A nanobody interface on a Blastocatellia family 2 glycosyltransferase

The surface covered by the binder was a largely helical face of a glycosyltransferase family 2 protein from Blastocatellia, where aromatic and aliphatic side chains lay among basic ones. The binder was a 112-residue nanobody (VHH), numbered sequentially along its chain rather than by an antibody scheme. All structures and outcomes were computed, and none was measured in the laboratory.

Target sequence: MDEDARVQMLHGDLLHYSVHGAAHHHRMIGERYAPLAARQMFERGRRTSPLQIALAGPAAWARSFLLKGGFRDGLAGFSIASFAAHHAFLKHLLLWERQQKKESEVRSQKSE

Starting nanobody: EVQLVESGGGLVQAGGSLRLSCVASGIIDGDDLIAWYRQPPGNERDWVATIDDDVRFYADSVKGRFTVSRDNAKNTLYLQMNSLEPEDTATYYCWDLLRAIWGQGTLVTVSS

Predicted structure:
Amino acid sequence: MDEDARVQMLHGDLLHYSVHGAAHHHRMIGERYAPLAARQMFERGRRTSPLQIALAGPAAWARSFLLKGGFRDGLAGFSIASFAAHHAFLKHLLLWERQQKKESEVRSQKSE
Amino acid sequence: EVQLVESGGGLVQAGGSLRLSCVASGIIDGDDLIAWYRQPPGNERDWVATIDDDVRFYADSVKGRFTVSRDNAKNTLYLQMNSLEPEDTATYYCWDLLRAIWGQGTLVTVSS
């Protein structure tokens, strides 16, 4: 039950990326933050490429786990790095999708 | 472990401005999703703004009045609040999505 997990997380600084917390983080990234970021990046003229999509996740993972010291926090540090990687990857992939949809719409308007 | 500390709250008249700060004890950068939330008296926490890399998102109720920014050298995020209204009265919190941590909050009171 999600309420029990939330109650456990309210006791001090024992917030961990447990199985119960991971689903929440996944939903926040996938349903809210990555799509919103990709839309605003697109509206402001940012572009991405297949190479950037492929590298965004691994780069974010390395920054979180290595540069920011995530390795000191065990599974929690690994999970934080993995969600950072997922977020970076997903916003670039969603940006790419918007770029491809726009190019398709332009071609259709020219043909019609 | 990273901690977030908000400051800059206070009493201000309607139409006034305040700048809130959120200082992190660790490294924050564009990979980190940091958000401002607010909790009006007797209500739930509501999302206000989020900052991610070069992109900034705002709730419709604060668009055009609030600006979020980041100073990575100081591990600090800012919320510049202009044209304040009594409805903006709340305790303001910063939140690190990936680490799942909240600051302790800073009270903003906007009087008529």

In the starting model, the nanobody's Leu33, Thr50, Phe57 and Leu97 gathered around target Tyr33, while aspartates in CDR1 and CDR2 paired with target Arg46, Arg63, Lys68 and Lys91. Each variant was made from the current lead, initially this design, and compared with it.

1. The likely effect of changing aspartate 31 to phenylalanine, aspartate 32 to glutamate, threonine 50 to isoleucine and leucine 98 to phenylalanine was weaker predicted binding. Glu32 kept the salt bridge to target Lys68, Ile50 stayed against target Tyr33, and Phe98 additionally reached target His87. However, Phe31 gave up the bridge to target Arg63, and the binder shifted, separating Asp29 from target Lys68. The lost charge pairs may have outweighed the added packing.

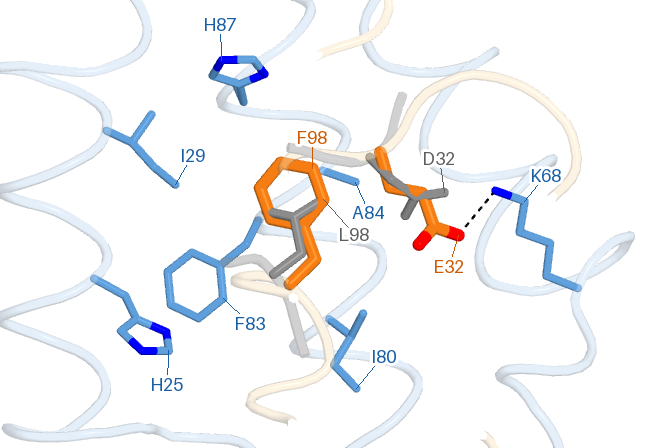
Leucine 98 to phenylalanine and aspartate 32 to glutamate near target Lys68, Phe83 and His87, with old side chains gray, new ones orange and target residues blue. Here and below, any dashes link polar atoms that lie close in one sampled model; only those that persist from model to model count as bonds in the text.

2. Per the model, phenylalanine 57 to leucine with arginine 99 to lysine probably impaired recognition severely. The variant could not be placed reliably. In CDR2, Phe57 had covered target Tyr33, Leu36, Ala37 and Gln40, while Arg99 in CDR3 had touched target Ile80. Lysine preserved the charge, so losing the ring was the more plausible cause, though it was not isolated.

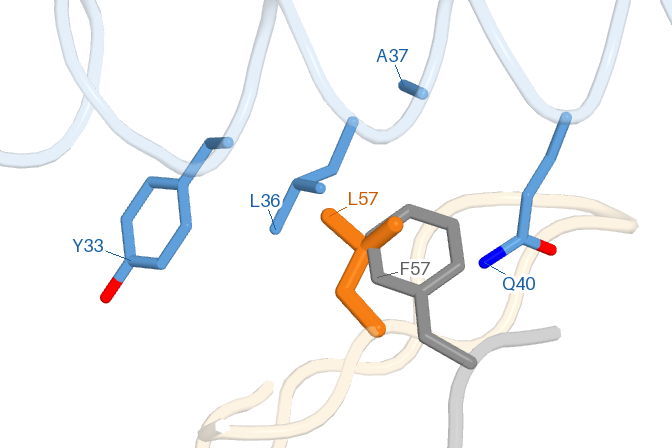
Phenylalanine 57 to leucine beside target Tyr33, Leu36, Ala37 and Gln40.

3. On this prediction, aspartate 52 to glycine, aspartate 54 to tyrosine, arginine 56 to tyrosine and alanine 100 to methionine would together make binding much weaker. No dependable binding mode emerged. The aspartates had paired with target Lys91 and Arg46, whereas positions 56 and 100 had made backbone hydrogen bonds. Removing acids that faced basic residues was a plausible cost.

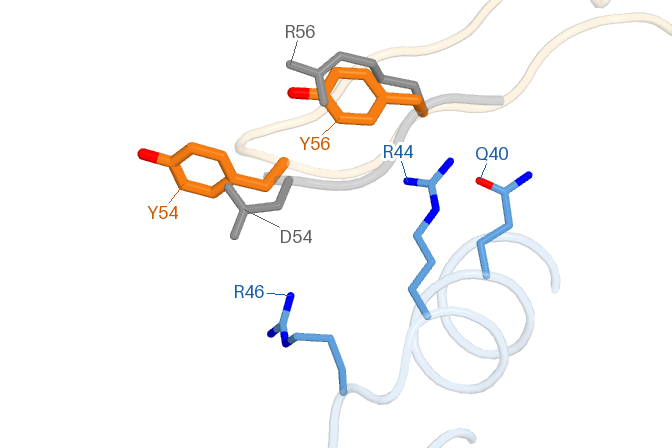
Aspartate 54 and arginine 56, each to tyrosine, overlaid on the earlier pose near target Gln40, Arg44 and Arg46.

4. In the isoleucine 28 to threonine variant, the modelled bond with the target was far weaker than in the current lead. Its placement was uncertain, although Ile28 had made no persistent contact with the target. The contacts offered no explanation; the isoleucine may have supported the shape of CDR1.

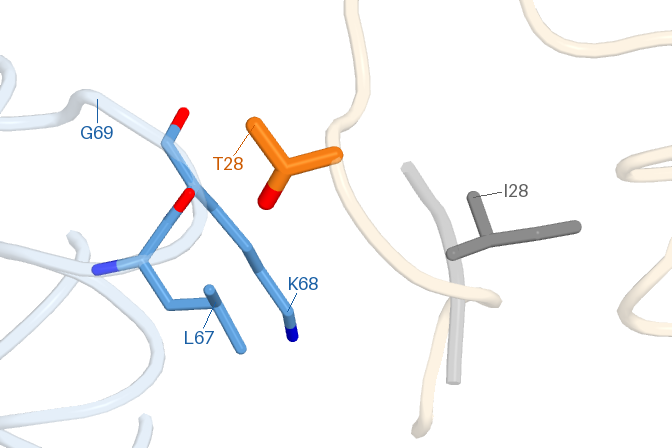
Isoleucine 28 to threonine, overlaid on the earlier pose near target Leu67, Lys68 and Gly69.

5. For this binder, aspartate 52 to asparagine with phenylalanine 57 to tyrosine hindered predicted binding. Neutral Asn52 lost the salt bridge to target Lys91 and only grazed target His87. Tyr57 kept target Tyr33 and Leu36 but no longer reached Ala37 or Gln40. Either the missing charge or the added hydroxyl could have been responsible.

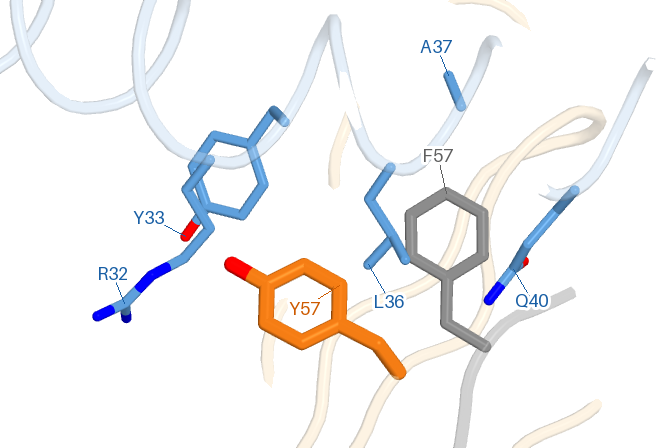
Phenylalanine 57 to tyrosine beside target Tyr33, Leu36, Ala37 and Gln40.

6. Taken together, alanine 35 to isoleucine, valine 55 to leucine, leucine 98 to aspartate and alanine 100 to glycine amounted to a predicted improvement. In a shifted pose, Ile35 reached target Tyr33, as did framework Trp47, while Leu33 and Thr50 left it. Leu55 extended from target Gln40 to Ala37, Met41 and Arg44. Asp98 traded nonpolar contact with target Phe83 and Ala84 for a salt bridge to Lys68 and a backbone hydrogen bond to Ser64. Gly100 lost the hydrogen bond to target Tyr17. No single substitution could be credited, and all four entered the current lead.

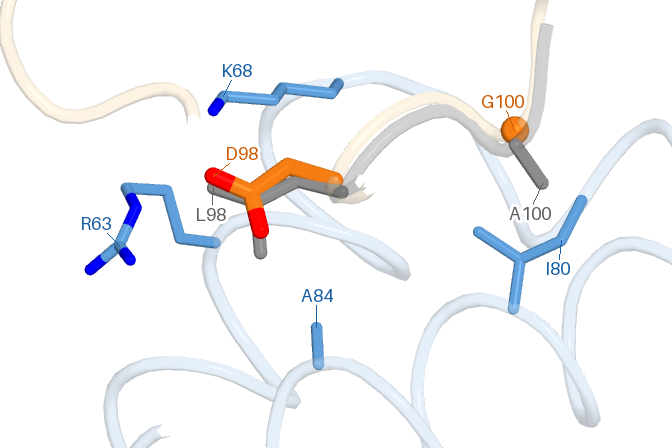
Leucine 98 to aspartate and alanine 100 to glycine near target Arg63, Lys68, Ile80 and Ala84, with the earlier binder overlaid on the new pose.

7. The predicted effect of arginine 56 to threonine was that binding became neither stronger nor weaker. Both residues hydrogen-bonded to target Gln40 through the backbone, which probably explained why the long, charged side chain was dispensable. The current lead kept arginine.

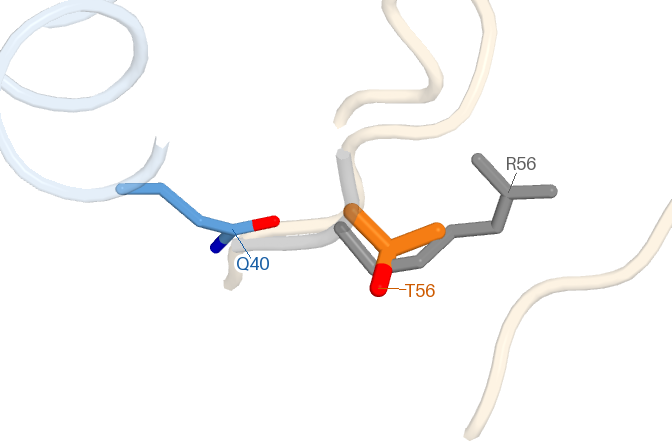
Arginine 56 to threonine beside target Gln40.

8. Per the model, leucine 97 to phenylalanine probably enhanced recognition of the target. In the current lead, this CDR3 leucine had rested against target His25 alone. The ring also reached target Ile29, Tyr33, Phe83, Ala84 and His87, although the binder's Leu33 loosened from His87. A broad, flat side chain apparently filled this aromatic-rich pocket more completely, and it was carried forward.

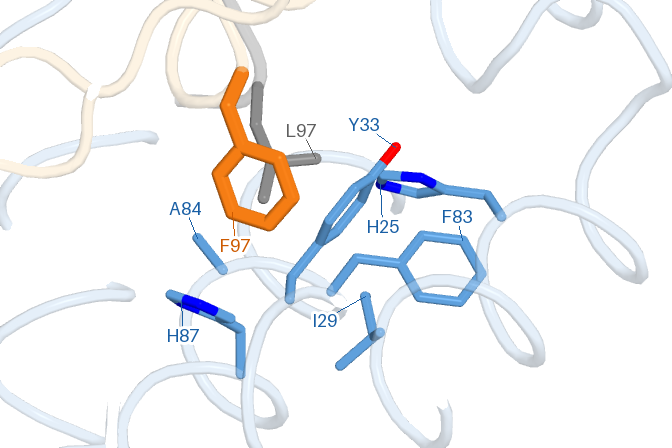
Leucine 97 to phenylalanine among target His25, Ile29, Tyr33, Phe83, Ala84 and His87.

9. On this prediction, isoleucine 35 to lysine, leucine 55 to isoleucine, phenylalanine 57 to glycine and phenylalanine 97 to threonine would weaken binding greatly. The model found no convincing arrangement. The variant lacked the rings that had met target Tyr33 from CDR2 and CDR3, and it put a charge where Ile35 had touched that residue. Any of these changes could have disrupted the nonpolar core.

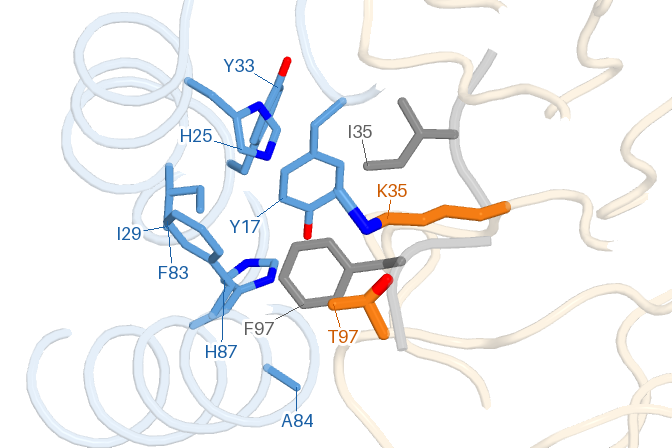
Phenylalanine 97 to threonine and isoleucine 35 to lysine near target His25, Tyr33, Phe83 and His87.

10. In the variant combining leucine 33 to valine and tryptophan 95 to methionine, the computed bond with the target was stronger than in the current lead. Val33, like the leucine, only brushed target His87, and Met95 gave up the tryptophan's packing against target Tyr17 and most of that against His25. Around target Lys68, Asp31 gained a salt bridge, Asp98 lost packing and Arg99 no longer presented a nearby positive charge. The benefit may therefore have been indirect. Both substitutions were retained.

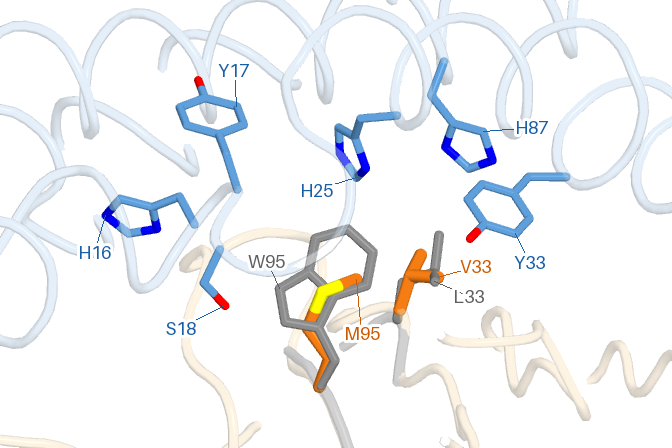
Tryptophan 95 to methionine and leucine 33 to valine near target Tyr17, His25, Tyr33 and His87.

11. For this binder, isoleucine 35 to arginine with phenylalanine 57 to alanine was predicted to hinder binding greatly. No trustworthy complex was obtained. Both original residues had contacted target Tyr33, and Phe57 had also covered Leu36 and Ala37. Alanine probably left that patch exposed, while arginine added a charge that was costly to bury.

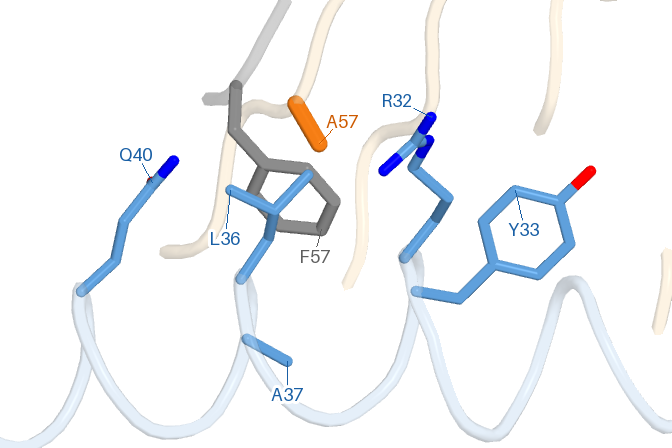
Phenylalanine 57 to alanine beside target Tyr33, Leu36 and Ala37.

12. In sum, aspartate 54 to glutamate with phenylalanine 97 to tyrosine was a large predicted setback. The longer Glu54 kept the bridge to target Arg46 but lost both the bridge and the backbone hydrogen bond to Arg44. Tyr97 hydrogen-bonded to the backbone of target Phe83 yet lost contact with Tyr33. The new bond evidently did not compensate, perhaps because each site favored the original size.

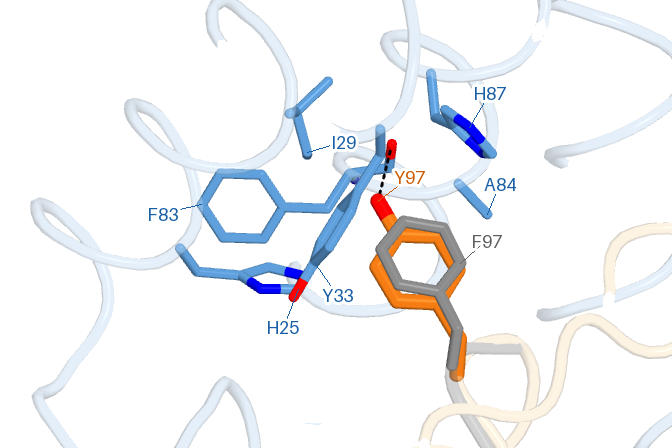
Phenylalanine 97 to tyrosine among target His25, Ile29, Tyr33, Phe83 and His87.

13. The expected effect of returning leucine 55 to valine was little change in binding. Valine held target Gln40 and Met41 but not Ala37 or Arg44, and the backbone hydrogen bonds of the binder's Asp54 and Arg56 disappeared. Leucine stayed in the current lead, although its extra reach seemed to matter little and probably did not by itself explain variant 6.

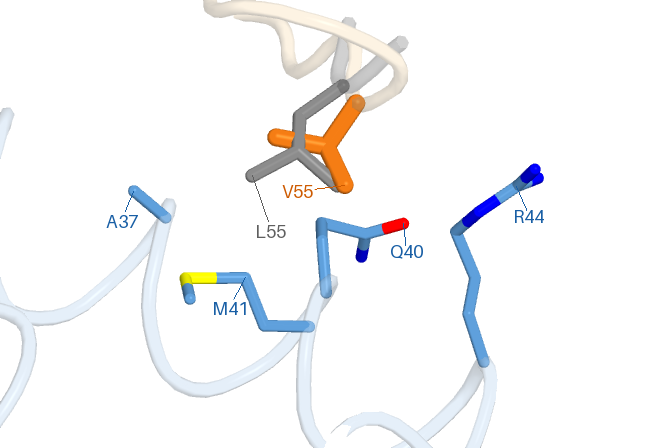
Leucine 55 to valine beside target Ala37, Gln40, Met41 and Arg44.

14. Per the model, isoleucine 35 to lysine with arginine 99 to tyrosine probably impaired recognition severely. Lys35 still lay against target Tyr33, and Tyr99 added a hydrogen bond to the backbone of target Lys68. However, Asp31 lost its bridge to that lysine and Phe97 withdrew from target Ala84. A poorly tolerated charge at position 35 would fit variants 9 and 11, though it was never tested alone.

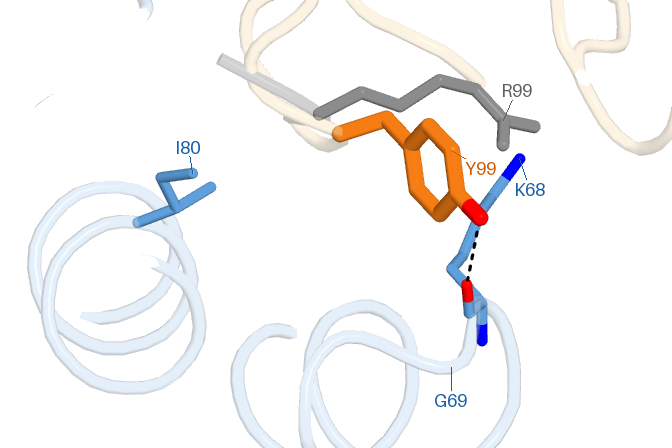
Arginine 99 to tyrosine near target Lys68, Gly69 and Ile80.

15. On this prediction, aspartate 32 to tryptophan, aspartate 54 to glutamate, phenylalanine 57 to leucine and methionine 95 to leucine would make binding far weaker. Trp32 forfeited the bridge to target Lys68 and found no lasting partner, Glu54 again lost the polar bonds to target Arg44, and Leu57 fell short of target Tyr33. Leu95 remained peripheral. Both charge pairing and core packing thus appeared to suffer.

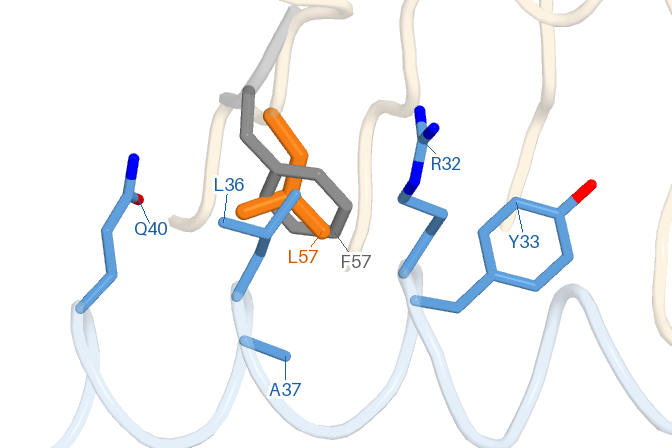
Phenylalanine 57 to leucine near target Tyr33, Leu36, Ala37 and Gln40.

16. In the glycine 100 to asparagine variant, the predicted bond with the target was weaker than in the current lead. Glycine had only skimmed target His16 and Ile80, whereas asparagine pressed against Tyr17 and Ile80. Meanwhile, Phe97 lost target Ala84 and Arg99 brought its charge close to target Lys68. The added side chain may have nudged CDR3 out of position.

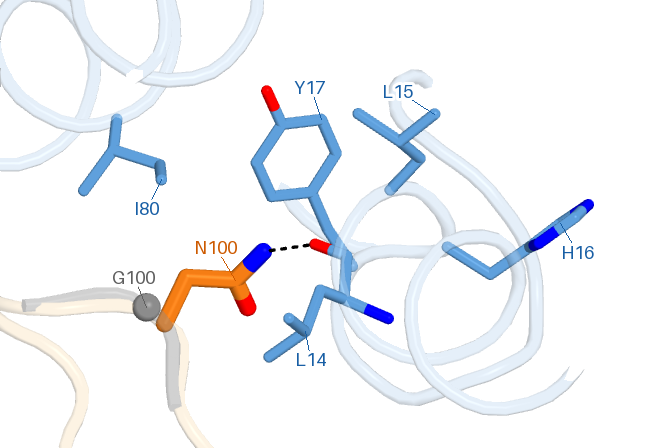
Glycine 100 to asparagine near target His16, Tyr17 and Ile80.

17. For this binder, aspartate 32 to leucine with phenylalanine 97 to tyrosine greatly hindered modelled binding. Leu32 could not maintain the salt bridge to target Lys68, and Asp31 lost its own as Arg99's charge drew near. Tyr97 kept most of the pocket but not target Phe83. Both the lost acid and, as in variant 12, the hydroxyl may have contributed.

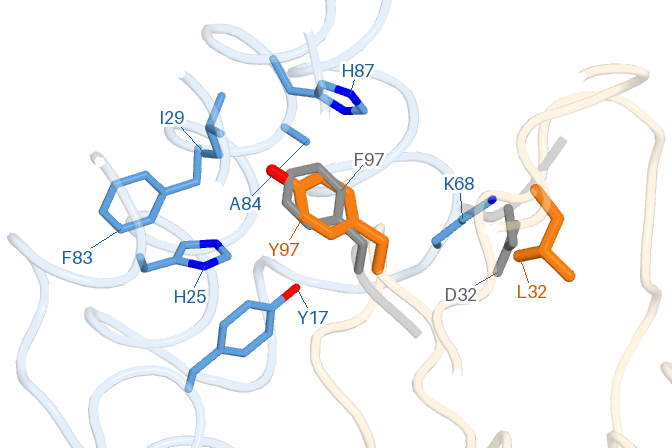
Phenylalanine 97 to tyrosine and aspartate 32 to leucine near target His25, Lys68, Phe83 and His87.

The best design was variant 10, which carried Val33, Ile35, Leu55, Met95, Phe97, Asp98 and Gly100. Its interface was modelled with confidence, and its predicted binding was far stronger than that of the starting nanobody.

Final nanobody: EVQLVESGGGLVQAGGSLRLSCVASGIIDGDDVIIWYRQPPGNERDWVATIDDDLRFYADSVKGRFTVSRDNAKNTLYLQMNSLEPEDTATYYCMDFDRGIWGQGTLVTVSS

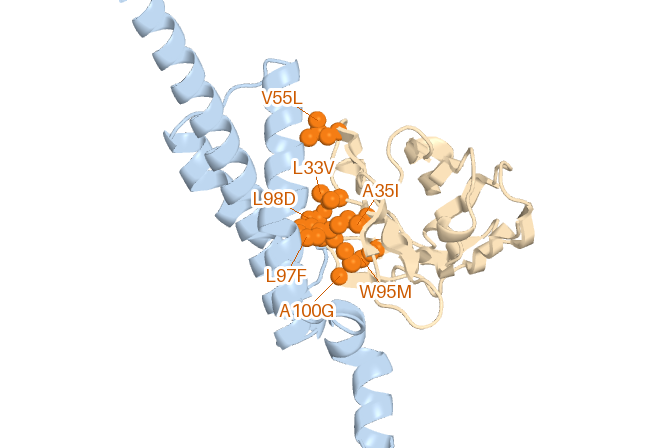
The final complex, with the target pale blue, the binder pale orange and side chains that differ from the start as orange spheres.

Overall, the predictions favored a nonpolar core around target Tyr33. Phenylalanine at binder position 97, the only gain traced to a single substitution, filled the pocket extending to target Phe83 and His87. Phe57, Ile35 and framework Trp47 completed this core. Around it, the predictions favored aspartates: binder positions 31 and 32 facing target Arg63 and Lys68, position 52 facing Lys91, and position 54 facing Arg44 and Arg46. Binder position 55 accepted valine or leucine, and position 56 arginine or threonine.

The changes to avoid, on these predictions, included threonine at binder position 28 and asparagine in place of Gly100. Variants that replaced Phe57 or Phe97, even with tyrosine, put a positive charge at position 35, lengthened Asp54 or removed the interface acids also fared worse, although that evidence came only from combined substitutions.